# Shaping a nanobody against a BrnT family toxin

A tryptophan near the N terminus is the most distinctive residue of this site on a BrnT family toxin from Acetobacteraceae. It lies in an acidic stretch of chain, and the site also takes in a helix bearing aspartates and aliphatic side chains, and a loop with a histidine.

Target: MDIEWDEAKRRSNIAKHGLDFIDADLIFLGEHKIAQARTVSCEERWLATGMIHGLRAAVIFTMRGQTVRIISLRRSRHGE

Starting nanobody: QVQLQESGGGLVQAGGSLRLSCAASGRSLSDLTVAWFRQTPGKEREFVAAIRAGDDLTLYADSVKGRLTISRGNAKNTVSLQMNVLKPDDTAVYYCAARVATDNSIKTYWGQGTQVTVSS

A model of the two together, with the target as the first chain:
């Protein structure tokens, strides 16, 4: 499963959350749980939770064909 | 482009061991994240293990923790999967995958697969 992102969003995500989109690969390659997130502008969003460097993290993404497009990457919230 | 060749599959009795190997041609694996997946007929490919580029952080599916070990053979441009205490449920085609990061993406290159069959 290929992954893509907007480079400017990758940089801003690092500045805001301290997490790099490249590391979201650890979530998708490992065991993770996927839940449907809120649809935005007729585009379904999904949330995957897993571990990055010992931290529970959540990646928010949409599907572009069979490619994952990363929207944001943050630490997991309670109940995720 | 990277081309991958798996080897080391075969038939083994339950409780036995196998060592799978993934070799790259045309490119070193030492700077790439490499993963193993497995697939049984009628099911989607299942994640097994990964070793990350740079720091060699390893990840394992819960179903294989403590039994399988992924390692990197940098001198031989290979990644290996040591499989111990094999169970019939481990029977599958095992695929090696190399993950290549670009400026704004990660692309996956797959090998052809090697069959592992575990008999009781």

Numbering is sequential along each chain and follows no antibody scheme. All structures and binding outcomes here are computed, not measured. Each variant is built on the best design so far, called the template, and compared with it. Mutations are always in the binder.

## The acidic N terminus and the helix

The first variant combines L59F in CDR2 with K107L in CDR3. L59 rests against target L26, and K107 forms a salt bridge with target D2. Predicted binding is sharply reduced, and neither mutation is kept. No reliable complex emerges to inspect. Leucine cannot pair with an aspartate and phenylalanine may crowd L26, so either could be responsible.

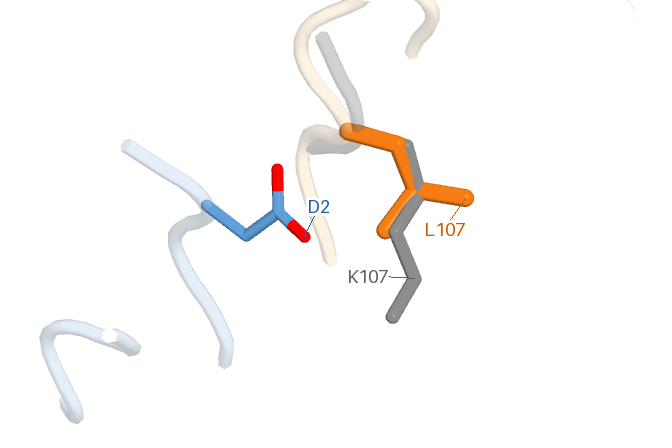
K107L beside target D2, with the old side chain gray, the new one orange and target residues blue, as in all the close-ups. Here and below, any dashes link polar atoms that lie close in one sampled model; only those that persist from model to model count as bonds in the text.

R52A comes with D103G. In CDR2, R52 forms a salt bridge with target D23, touches L26 and hydrogen-bonds to H53, while the backbone of D103 in CDR3 bonds to target W5. Predicted binding is essentially unchanged, and the template stays. A52 retains the L26 contact, and G103 only grazes the target. Binder D55 picks up target H53 and binder A101 meets target I22, which may offset the losses.

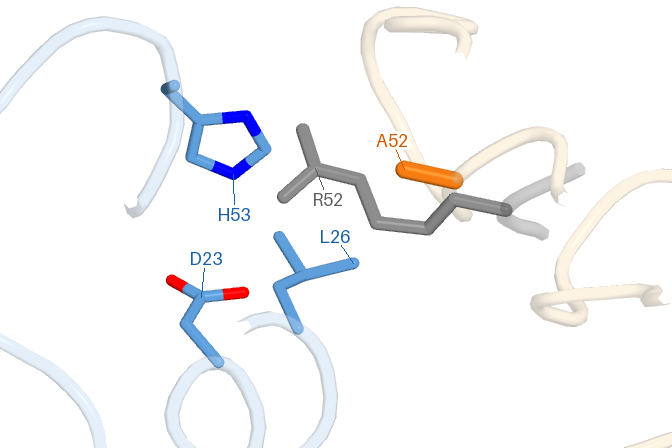
R52A with target D23, L26 and H53.

R99S alters a CDR3 arginine that pairs with target D25 and hydrogen-bonds to the backbone of M1. The variant is a poorer predicted binder and is dropped. S99 still hydrogen-bonds to D25, and binder T108 takes up the M1 backbone. Serine may be too small to replace arginine well in these surroundings.

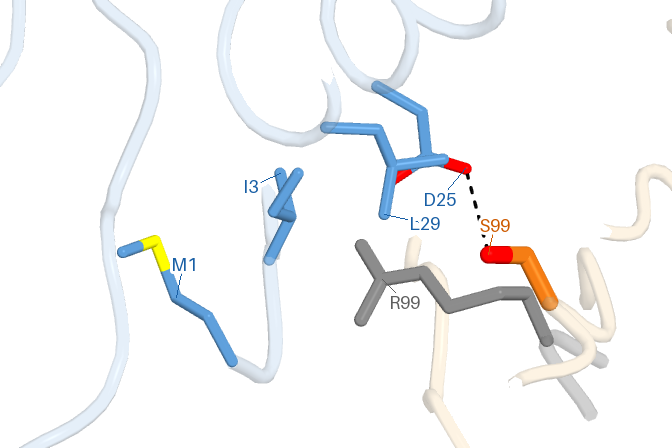
R99S with target M1, I3, D25 and L29.

S105T and I106L are neighbors in CDR3. S105 lies against target E4. I106 pairs its backbone with target I3 and nestles against I3, W5 and D25. Predicted affinity decreases, so both are discarded. The new residues keep the same partners, which leaves the result unexplained by contacts alone. Moving a branch point or adding a methyl group might disturb a close fit.

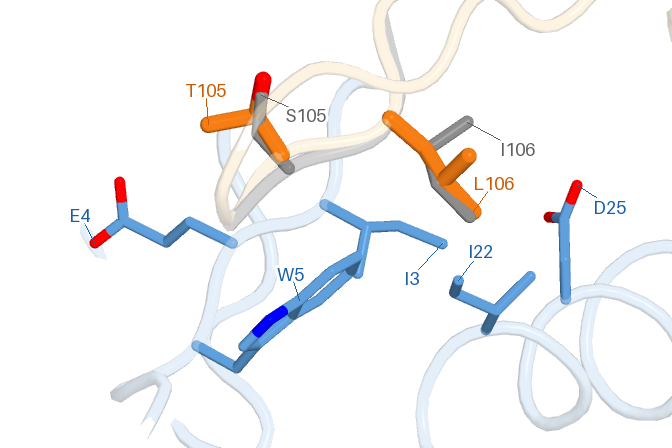
I106L and S105T with target I3, E4, W5, I22 and D25.

R99L with S105D replaces the arginine that holds target D25 and M1, along with the serine beside target E4. The pair is computed to be strongly unfavorable and is abandoned. The binder has no dependable placement. Both changes plausibly suit an acidic surface badly: leucine offers D25 no polar partner, and aspartate brings a like charge toward E4.

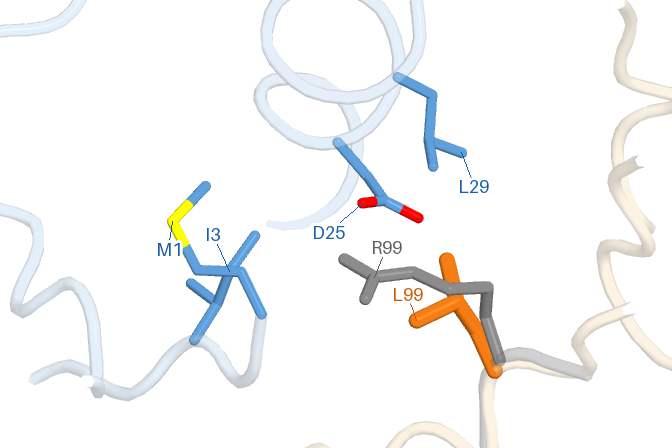
R99L, with the variant laid onto the earlier design's pose, near target M1, I3, D25 and L29.

N104R and T108H flank this CDR3 segment. N104 lies against target W5 and pairs with it backbone to backbone, while the backbone of T108 bonds to target D2. The modelled interface deteriorates severely, and the template is retained. No trustworthy pose remains. Bulkier side chains may upset the backbone pairing, and an added positive charge is evidently no guarantee, even against an acidic site.

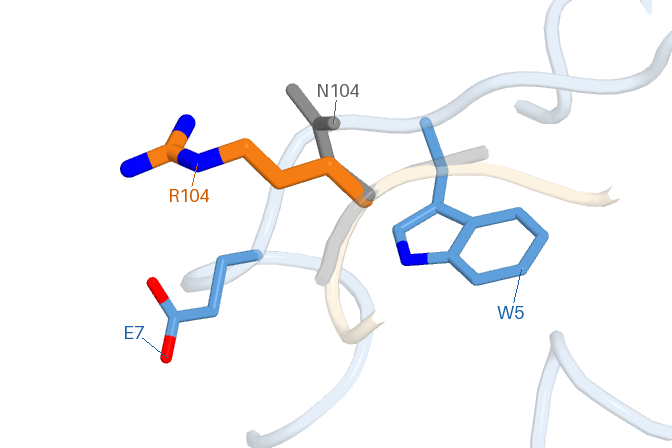
N104R with target W5 and E7.

## CDR2 and CDR3 around the helix aspartates

The next variant carries A53R and D103T. Binder A53 has no consistent target contact, and D103 bonds to target W5 through its backbone. Predicted binding is improved, and this becomes the template. R53 forms a salt bridge with target D23, bonds to the I22 backbone and touches L26. T103 keeps the W5 bond and meets target E7. Binder T33 and R52 now contact target L29 in place of framework F37 and F47. Both the new charge pair and the removal of an acid near E7 could contribute.

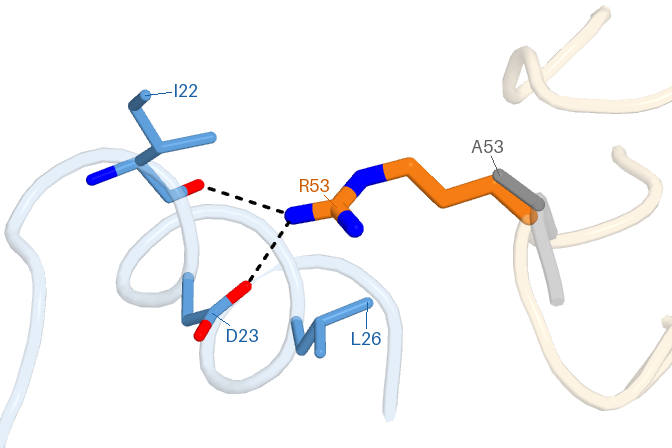
A53R, with the old binder laid onto the new pose, near target I22, D23 and L26.

R53L with I106D changes the arginine on target I22, D23 and L26, and the isoleucine among target I3, W5, I22 and D25. This is a far poorer predicted binder and goes no further. Its position on the target is unresolved. The likely trouble is mismatched chemistry at both places, with a hydrocarbon facing D23 and a carboxylate pushed into a largely nonpolar patch beside D25.

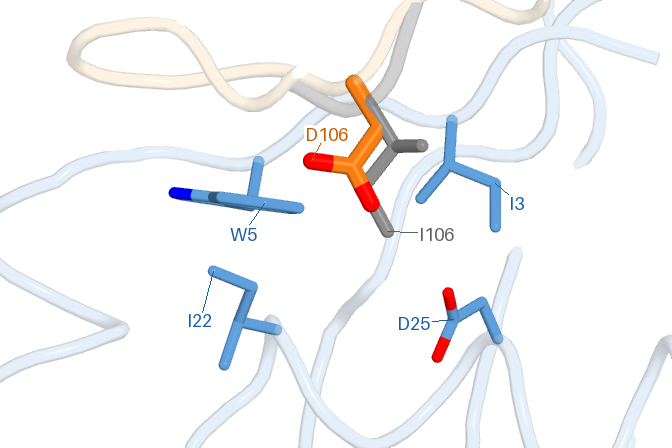
I106D with target I3, W5, I22 and D25.

R52A is now paired with R99N. In this template R52 touches target L26 and L29 and bonds to their backbones, while R99 still holds D25 and M1. Predicted affinity increases, and both mutations are carried forward. A52 stays on L26, N99 hydrogen-bonds to D25, and binder F37 and F47 return to L29. Binder R53 gains a salt bridge to D25, which may make the charge at position 99 dispensable. The separate effects of the two mutations are unknown.

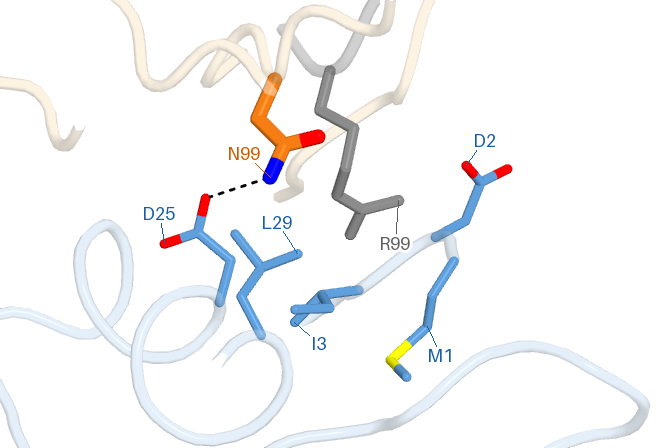
R99N with target M1, D2, I3, D25 and L29.

## The helix leucines and the histidine loop

A50F and A52D enlarge two CDR2 alanines. A50 only skims target L29, and A52 sits against target L26. The modelled interface deteriorates, so neither is adopted. F50 reaches both leucines, and D52 keeps L26 while hydrogen-bonding to target H53, but binder D55 loses its hold on that histidine. Displacing D55, or placing a charge against a leucine, may cost more than the extra packing returns.

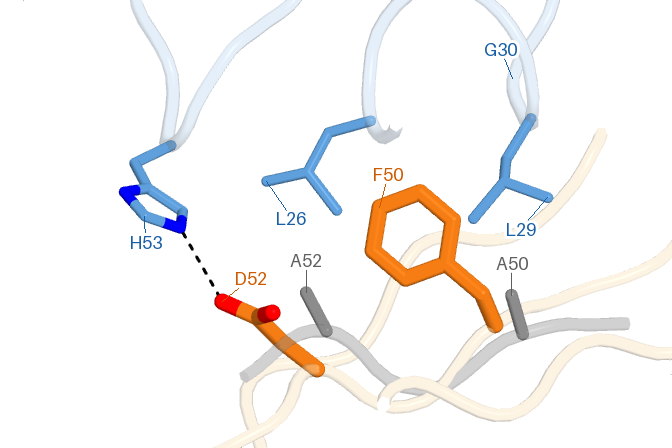
A52D and A50F with target L26, L29, G30 and H53.

D55F changes only the CDR2 aspartate that touches and hydrogen-bonds to target H53. Predicted binding is reduced, and the mutation is set aside. F55 still lies against the histidine but cannot form the hydrogen bond. This suggests that H53 is better served by a polar partner than by ring packing alone.

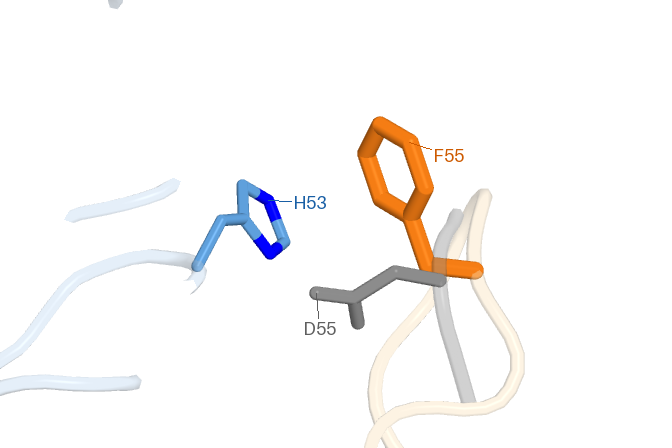
D55F with target H53.

A52R and T103D restore two starting residues. A52 contacts target L26, and T103 at this stage only brushes target W5 and E7. The combination is computed to be unfavorable and is not retained. R52 touches L26 and bonds to target H53, while D103 remains peripheral. Binder D55 again loses H53, hinting that long or charged side chains at position 52 compete with it.

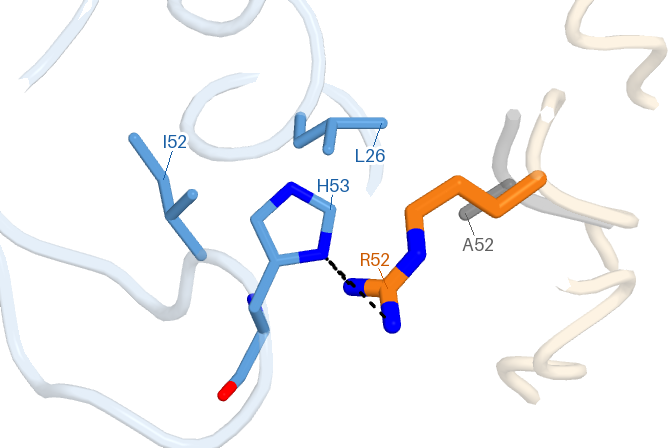
A52R with target L26, I52 and H53.

A52P accompanies N104S, changing the alanine on target L26 and the asparagine on target W5. Predicted affinity is about the same, so the template stands. P52 keeps the L26 contact. S104 preserves the backbone pairing with W5 but no longer rests against it, and binder T103 gains a backbone bond to W5. Compact residues seem tolerable at both positions, though opposing effects could cancel.

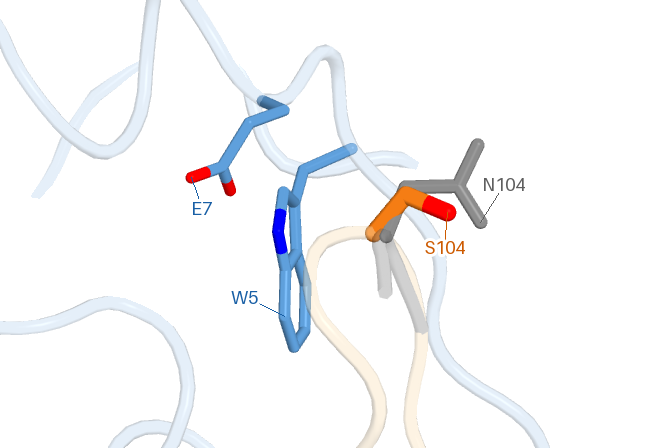
N104S with target W5 and E7.

R53N shortens the binder arginine that forms salt bridges with target D23 and D25, lies along I22 and bonds to its backbone. The result is a poorer predicted binder, and R53 stays. N53 makes only glancing contact with target D23, L26 and H53. As a lone mutation, it is good evidence that arginine's reach, its charge or both matter here.

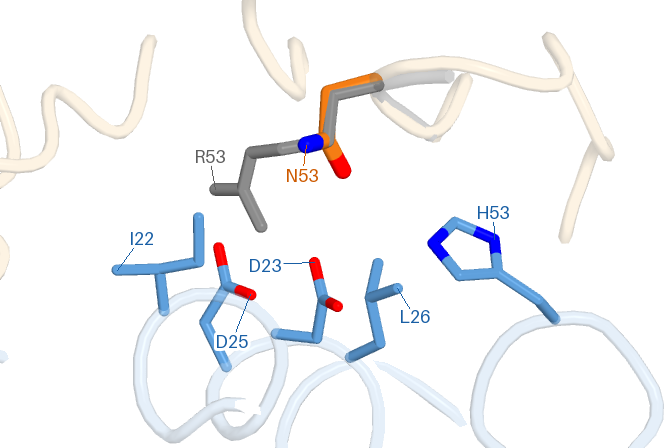
R53N with target I22, D23, D25, L26 and H53.

## The N-terminal segment and the CDR1 side

S105G removes the CDR3 side chain that lies against target E4. The modelled interface improves, and G105 joins the template. Glycine has only faint contact with target I3, E4 and W5, so new contacts do not explain the gain. Its backbone freedom may let binder N104 and I106 settle more comfortably against the target.

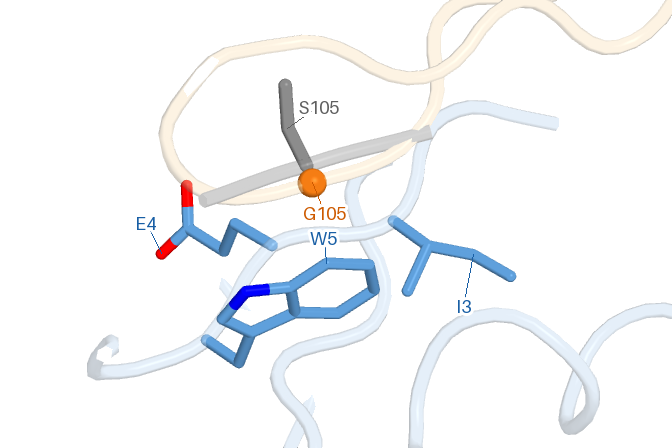
S105G with target I3, E4 and W5.

T33S trims a CDR1 threonine that lightly brushes target D25, L26 and L29. Predicted affinity decreases, and the threonine is kept. S33 is just as marginal, but the surroundings shift. Binder A50 and L59 replace F37 and F47 on target L29, and A52 leaves L26. The threonine's methyl group may help organize its neighbors.

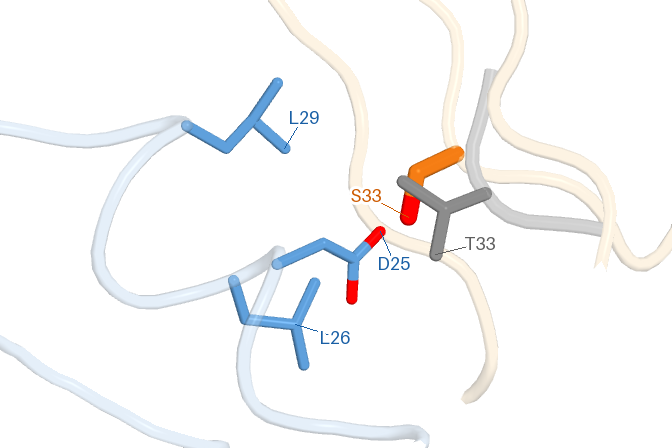
T33S with target D25, L26 and L29.

## CDR2 and the residues facing the helix

A52G and R53P alter adjacent CDR2 residues, the alanine on target L26 and the arginine on target I22 and D23. Predicted binding is greatly reduced, and both are rejected. Neither new residue keeps a stable contact. Binder D55 also loses target H53, and binder A101 loses I22. Besides removing the charge, a glycine followed by proline probably reshapes the loop.

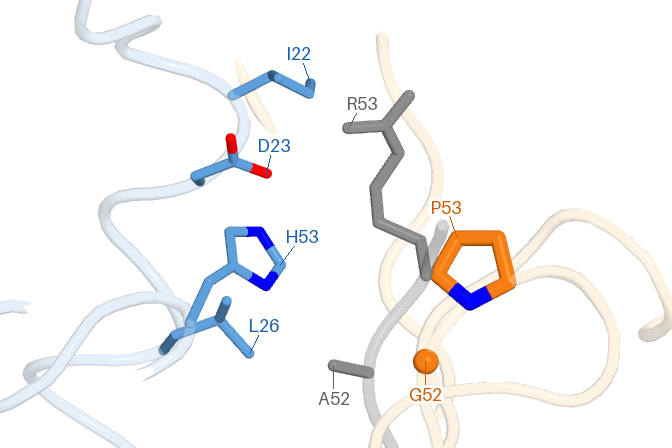
R53P and A52G with target I22, D23, L26 and H53.

D55N comes with L57E, also in CDR2. D55 touches and hydrogen-bonds to target H53, while L57 only skirts target H53 and G54. This variant is a better predicted binder and becomes the template. N55 retains the hydrogen bond, and E57 lies against H53 and bonds to both its side chain and its backbone. Fuller polar engagement of the histidine is the likely reason, although neither mutation is tested alone.

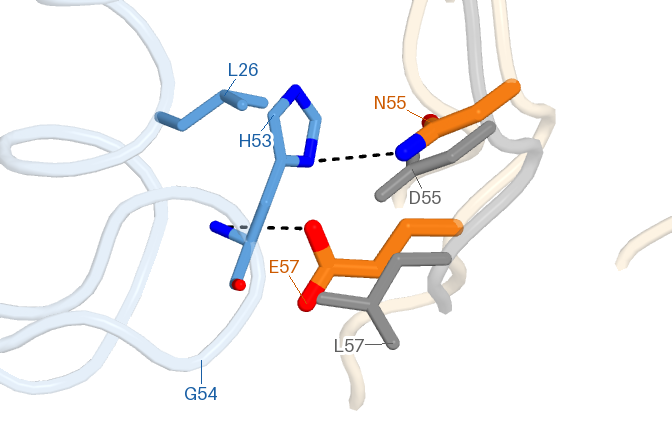
L57E and D55N with target L26, H53 and G54.

T33N with I106H changes the threonine at the fringe of target D25, L26 and L29, and the isoleucine among target I3, W5, I22 and D25. The pair is computed to be unfavorable, leaving the template in place. N33 bonds to target D23 and touches L26. H106 keeps I3 and W5 and bonds to the M1 backbone, but gives up I22 and D25. Binder R53 also leaves I22 and D25 while gaining a salt bridge to target D20. The new polar contacts apparently fail to repay these losses.

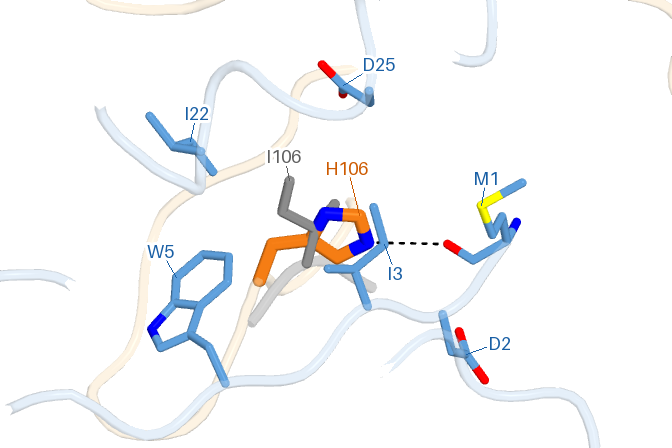
I106H with target M1, D2, I3, W5, I22 and D25.

## The whole interface

The best design overall carries R52A, A53R, D55N, L57E, R99N, D103T and S105G. It is a far better predicted binder than the starting nanobody, and its interface is modelled with confidence.

Final nanobody: QVQLQESGGGLVQAGGSLRLSCAASGRSLSDLTVAWFRQTPGKEREFVAAIARGNDETLYADSVKGRLTISRGNAKNTVSLQMNVLKPDDTAVYYCAANVATTNGIKTYWGQGTQVTVSS

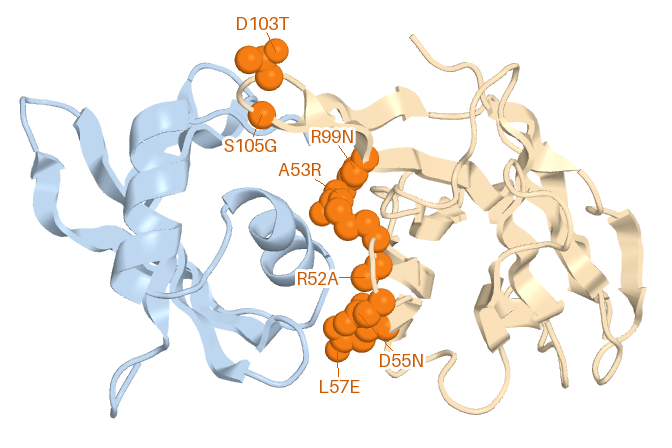
The whole final complex, with the target pale blue, the binder pale orange and side chains that differ from the start as orange spheres.

Along the target's N terminus, the predictions favor a CDR3 that pairs through its backbone, with binder N104 on target W5, I106 on I3 and T108 on D2. They prefer glycine at binder position 105 and isoleucine at 106, where it meets target I3, W5 and I22. Binder K107 supplies a positive partner for target D2.

On the helix, they favor arginine at binder position 53 for target D23 and D25. With that in place, asparagine at 99 serves as a further partner for D25. Target L26 suits a compact nonpolar residue at binder 52, while L29 is covered by framework F37 and F47, perhaps supported by T33. Target H53 is best met by hydrogen-bonding side chains at binder 55 and 57.

The predictions discourage shortening binder R53, putting phenylalanine at 55 and removing the methyl group of T33. With less certainty, because the mutations came in pairs, they also argue against long or charged residues at 52, polar residues at 106, an acid at 105 facing target E4, and extra bulk along the paired CDR3 backbone.